# Fitting a helical minibinder to an addiction module antidote protein

How do you hold a surface that is part loop and part helix, with greasy side chains scattered among acids and histidines? A binder has to cover the greasy parts while leaving the polar groups a partner or access to water. That was the problem posed by this addiction module antidote protein from Methylobacteriaceae. Every structure and binding outcome here came from computational prediction, and none was measured.

The target: MALETQPYDSAEHLKTPEHIAAYLDAVLEDNDPALLAHALGVIARARGMTQIAQDVGRSREQLYRTLSDKGNPQLDTLMGVLKSLGLRLSVHPVDVERSA

The starting binder, 74 residues long: NNWFEAYLDQRLPEVVRAFDEAAKGDKEVIKEAKEMIEEYLKELEELKDYIAIDEYREFYILAKSMLKELNALQ

The predicted pose of the binder on its target:
Amino acid sequence: MALETQPYDSAEHLKTPEHIAAYLDAVLEDNDPALLAHALGVIARARGMTQIAQDVGRSREQLYRTLSDKGNPQLDTLMGVLKSLGLRLSVHPVDVERSA
Amino acid sequence: NNWFEAYLDQRLPEVVRAFDEAAKGDKEVIKEAKEMIEEYLKELEELKDYIAIDEYREFYILAKSMLKELNALQ
């Protein structure tokens, strides 16, 4: 008998700036650029790839590839995506934990 | 696709609902939700080698982020 499930879409959780910020903070703890690019892709798909692509001046296809674990977004793309999401970069000492 | 991925997907809405209730601030509900999330993370690590890396990352990041938010509430 096959296991039947309804897949949970992580995008359902990623609707508020607070949830998105915590998600990215969790990703950034791993200090892994590929994981960050992937996470931004998940968020972008959750919030609307078309609008974000327009905001950063790229096609949806280009943004999809750039925001994947095989992508390496340029800094202006990274900052543009965050701005489109209502977020900005900030930095913290590695010995200090900050939570949303 | 995968039986293990389907199991983890099936559990995830439960965990998210517990998080949503805990986000309201009740101390006992927060404790219960953290326990559920921690158990989910433990199961995820046990099943890590049997699921696609992309699925593992999705489950892990989401669960970890919810735990971080609940820790900030205490």

The binder laid helix 1 along the target's N-terminal loop and helix 3 across its helices. Each round was compared with the best version so far, the working design.

## D to Q at position 9, L to P at position 62

The binder's D9 touched target P7 and hydrogen-bonded to the backbone of target Y8, while binder L62 rested against Y8 and H13. Honestly, the double mutant looked like a step backward in the prediction, and was dropped. No reliable pose emerged. Proline may have disrupted helix 3, though neither substitution was tested alone.

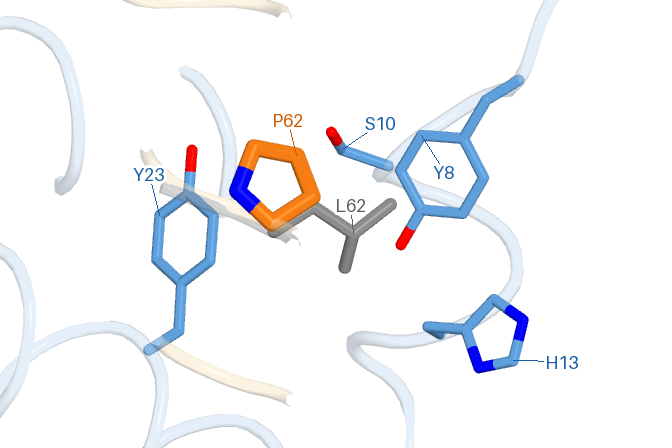
L to P at position 62 near target Y8, S10, H13 and Y23, with the old side chain gray, the new one orange and target residues blue. Throughout, dashed lines are the polar contacts of just the one model drawn; the text follows the consensus of the predictions, so the two can differ.

## N to M at position 1, I to V at position 61

Binder N1 had no lasting contact, and I61 sat against target Y23, V27 and L35. In our computational screen, the pair was predicted to strengthen binding, and it became the working design. M1 reached target P7, and V61 kept Y23 and V27, while binder K64 lost its salt bridge to target E29. Extra nonpolar cover on P7 may have helped, but the credit could not be divided.

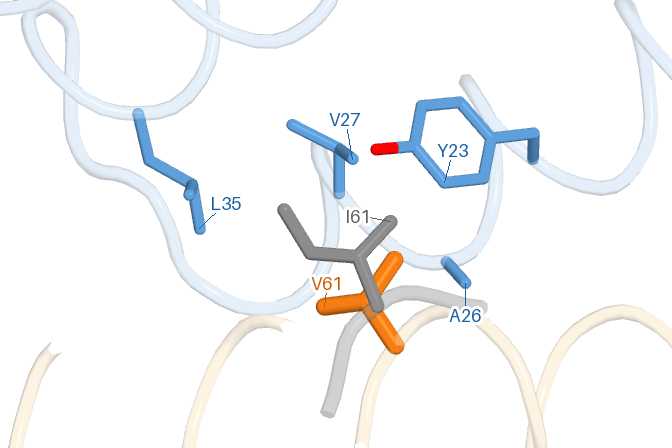
I to V at position 61, with target Y23, A26, V27 and L35.

## M to F at position 1, L to F at position 12

Binder M1 lay against target P7, and L12 against target Y8. When both phenylalanines were introduced, predicted binding was greatly weakened, so we kept neither. The complex had no dependable arrangement, perhaps because one or both rigid rings fitted poorly along the loop.

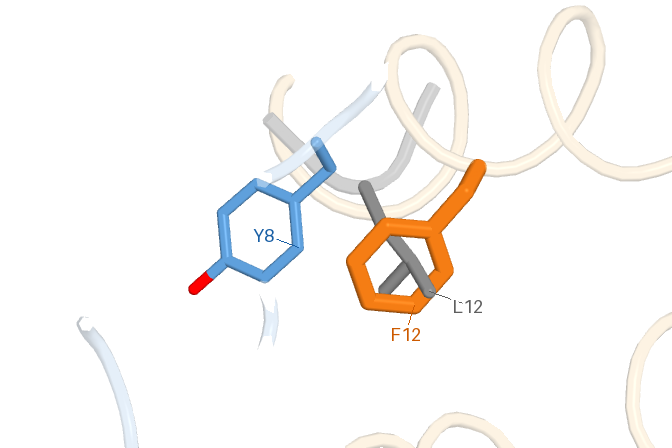
L to F at position 12, with target Y8.

## D to H at position 9

Binder D9 now touched target P7 and Y8, still bonding to the Y8 backbone. With histidine in place, predicted binding rose, and we carried it forward. H9 kept the P7 contact and the hydrogen bond, and binder E58 and L62 gained contacts with target S10 and Y23, respectively. Shedding a negative charge beside an acidic target may have helped.

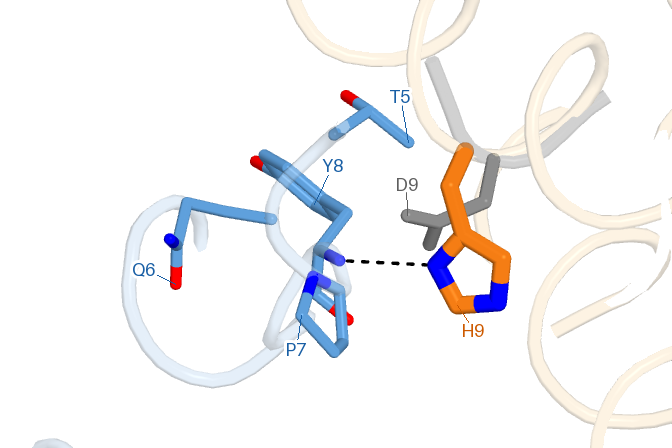
D to H at position 9, with target T5, Q6, P7 and Y8.

## H to W at position 9, F to Y at position 19

Binder H9 held target P7 and the Y8 backbone, and F19 leaned on target H13 and H19. Grafting these larger rings onto the working design badly loosened its predicted grip, and both were discarded. No credible pose remained. Crowding at either position was a possible cause.

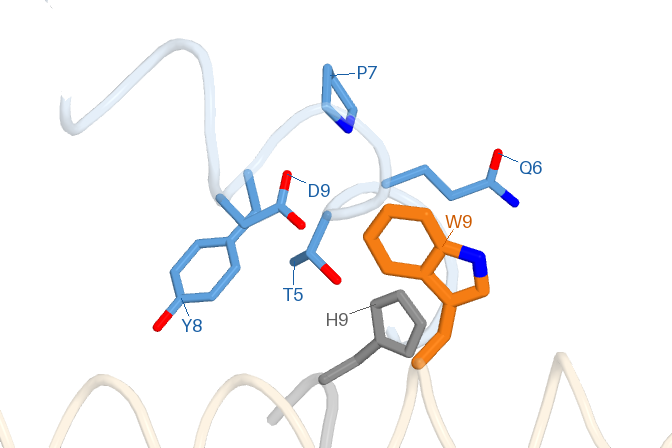
H to W at position 9, with target T5, Q6, P7, Y8 and D9.

## H to V at position 9

This round changed only binder H9, the partner of target P7 and Y8. If you made this substitution, predicted binding went down steeply, so histidine stayed. The pose became uncertain. Valine's side chain cannot hydrogen-bond and suits helices poorly, and either could have mattered.

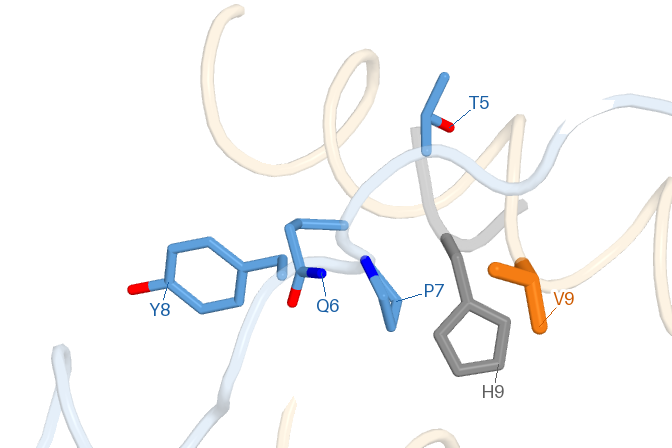
H to V at position 9, with target T5, Q6, P7 and Y8.

## L to M at position 12

Binder L12 pressed against target Y8. Honestly, the methionine mutant looked like an improvement in the model, and we adopted it. M12 kept that contact, and binder V16 and L62 regained Y8 contacts lost when H9 arrived. A flexible, unbranched chain probably let its neighbors settle around the ring.

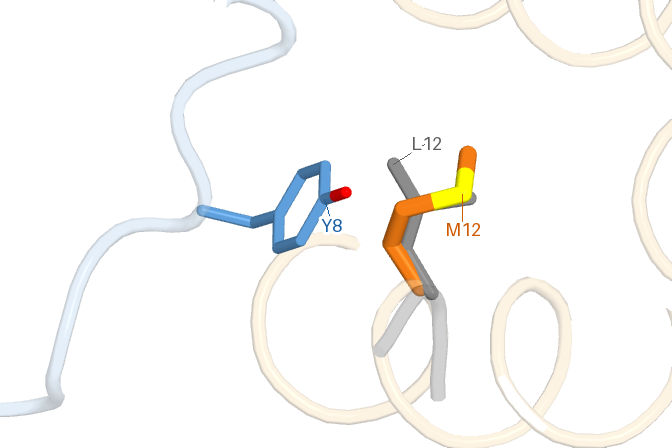
L to M at position 12, with target Y8.

## V to F at position 16

Binder V16 also bordered target Y8. Our screen predicted that phenylalanine would weaken binding sharply, and valine remained. F16 touched target H13 instead of Y8, suggesting that it was too large for valine's place.

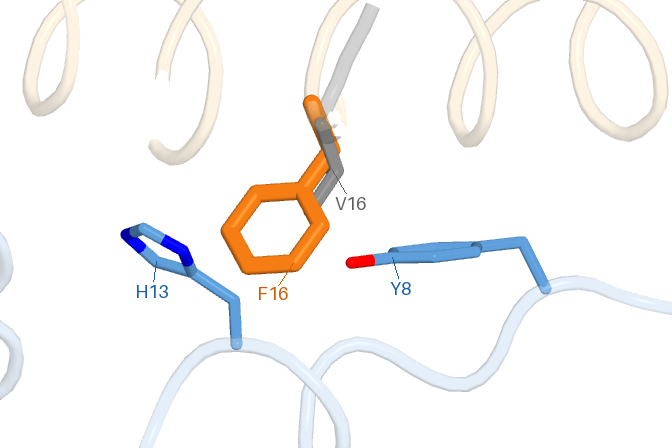
V to F at position 16, with target Y8 and H13.

## S to M at position 65, E to H at position 69

Binder S65 nestled against target A22 and Y23, while E69 touched A22 and hydrogen-bonded to target H19. When these substitutions were introduced, modelled binding was far weaker, and we set them aside. No trustworthy pose was found. Methionine may have crowded the helices, or histidine may have failed to replace glutamate's bond.

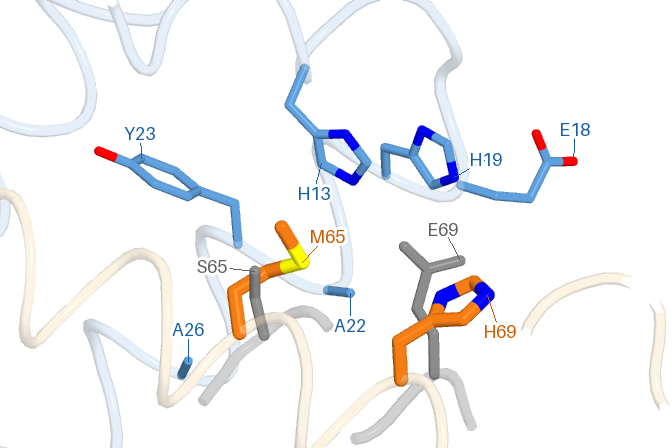
S to M at position 65 and E to H at position 69, with target H19, A22 and Y23 among the residues drawn.

## L to H at position 62

Binder L62 sat among target Y8, S10 and H13. With histidine there, predicted binding fell a long way, so leucine stayed. H62 touched the same residues, and the contacts alone did not explain the loss. Burying a polar ring may have been costly.

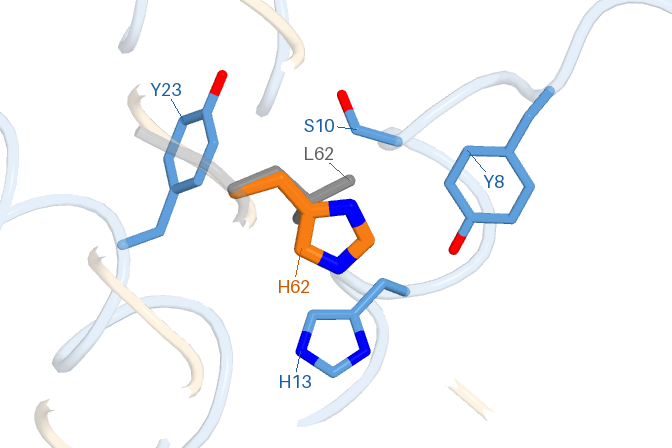
L to H at position 62, with target Y8, S10, H13 and Y23.

## H to L at position 9, F to L at position 19

Binder H9 met target P7 and the Y8 backbone, and F19 met target H13 and H19. Grafting in both leucines greatly loosened the predicted grip, and neither was retained. There was no convincing pose. Like valine, leucine offered no side-chain hydrogen bond at position 9, though losing the F19 ring could also have hurt.

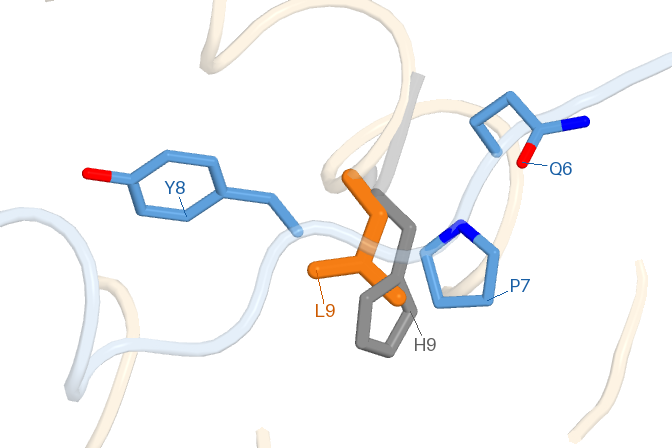
H to L at position 9, with target Q6, P7 and Y8.

## E to S at position 58, E to Q at position 69

Binder E58 hydrogen-bonded to target S10, Y23 and H38, and E69 to target H19. If you made both substitutions, predicted binding dropped heavily, so the glutamates stayed. S58 kept bonds to S10 and H38 but lost Y23, and Q69 touched only target A22. Either missing bond might have contributed.

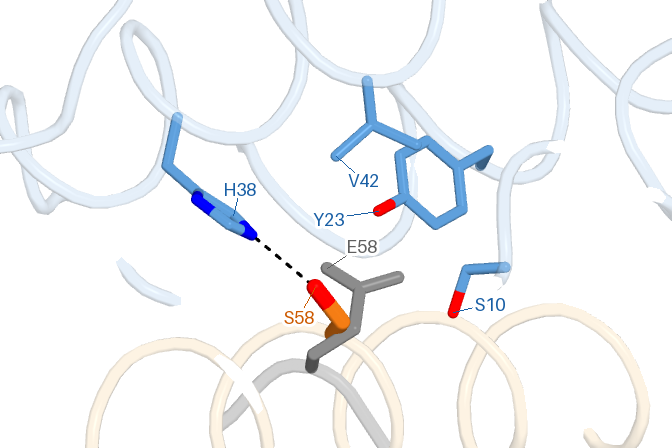
E to S at position 58, with target S10, Y23, H38 and V42.

## K to R at position 64

Binder K64 only grazed target A26. Honestly, the arginine mutant looked like a wash in the prediction, and we kept lysine. R64 bonded to the A26 backbone and formed salt bridges with target E29 and D30, but binder V16 and L62 left target Y8. Those losses may have offset the gains, or water may have blunted the bridges.

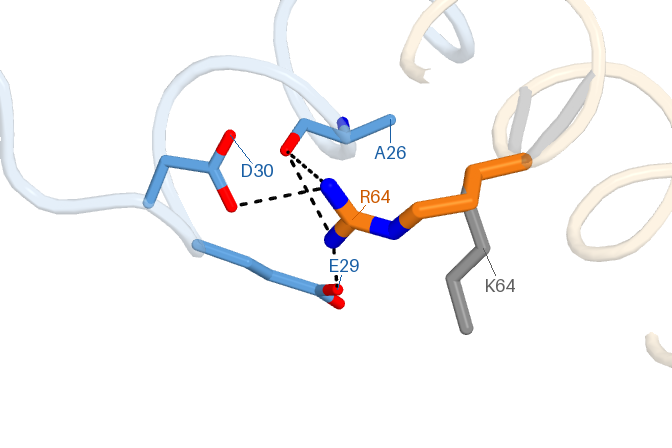
K to R at position 64, with target A26, E29 and D30.

## R to N at position 57, K to W at position 64

Binder R57 formed a salt bridge with target D32 and touched L35, while K64 brushed target A26. The screen predicted weaker binding for this pair, which was not kept. W64 lay against A26 and hydrogen-bonded to target E29, but N57 lost the bridge and scarcely reached L35. Removing positive charges near target acids was a plausible cost.

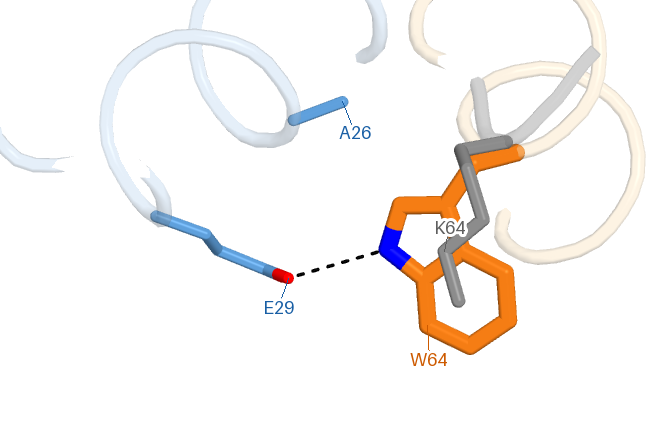
K to W at position 64, with target A26 and E29.

## R to K at position 57, E to D at position 69

Binder R57 engaged target D32 and L35, and E69 engaged target H19 and A22. When these charge-preserving substitutions were introduced, predicted binding was much weakened, and both were rejected. K57 and D69 only skimmed those partners, suggesting that reach mattered at one or both positions.

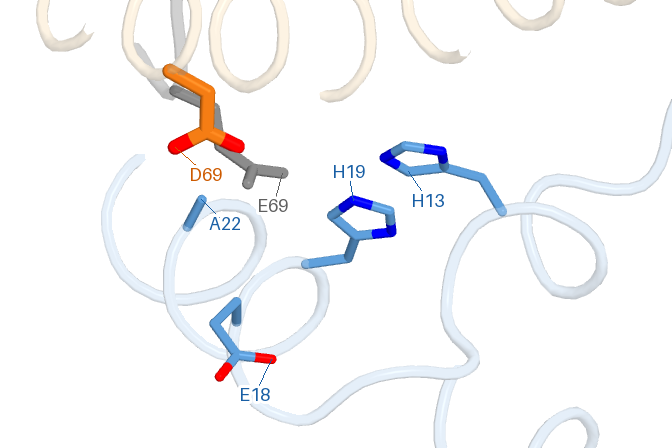
E to D at position 69, with target H13, E18, H19 and A22.

## P to R at position 13, Y to K at position 60

Binder P13 touched target Y8, and Y60 just brushed target D30. With arginine and lysine in place, predicted binding rose, and both joined the working design. R13 kept Y8, hydrogen-bonded to the backbones of target Q6 and P7, and formed a salt bridge with target E12. K60 made no lasting contact. Arginine's bonds, or removing a helical proline, seemed the likelier explanation, but neither substitution was isolated.

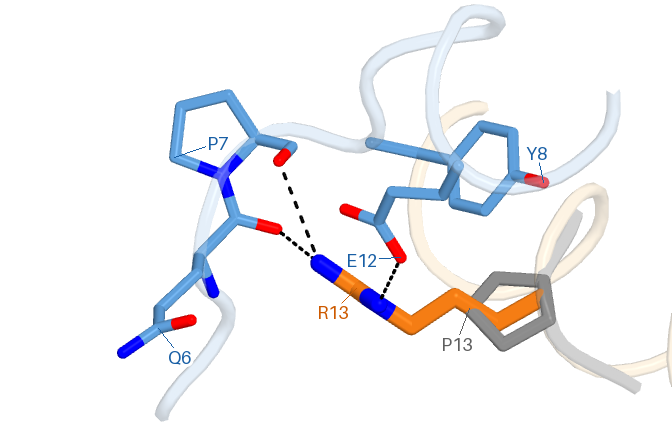
P to R at position 13, with target Q6, P7, Y8 and E12.

## What this target wanted

That version was the best overall, with a confidently modelled interface and far stronger predicted binding than the start. It carried M1, H9, M12, R13, K60 and V61.

The final binder: MNWFEAYLHQRMREVVRAFDEAAKGDKEVIKEAKEMIEEYLKELEELKDYIAIDEYREFKVLAKSMLKELNALQ

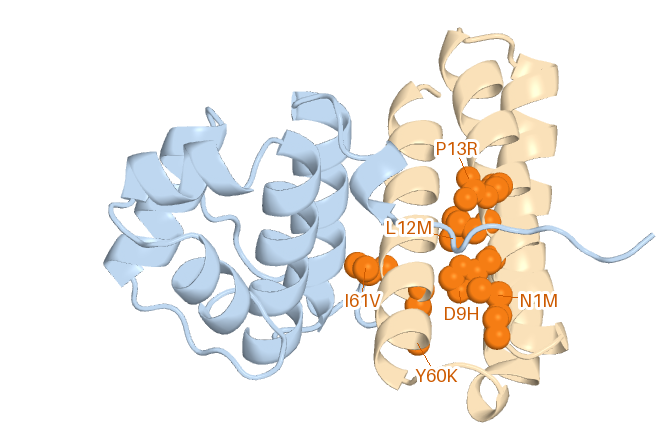
The whole final complex, with the target pale blue, the binder pale orange and the side chains changed from the start as orange spheres.

Along the target's loop, the predictions favored hydrogen-bonding partners for the backbone, binder H9 and R13, together with modest nonpolar side chains, M12 and V16, around target Y8. Across the target's helices, they favored leucine at binder position 62 and a compact valine at 61. They also supported keeping F19, a small S65, R57, and the long glutamates E58 and E69, although that evidence, like the case for R13 and V61, came from paired substitutions.

The clearest things to avoid were valine at position 9, a bulky ring at 16 and a polar ring at 62. Extra salt bridges from position 64 brought no predicted gain.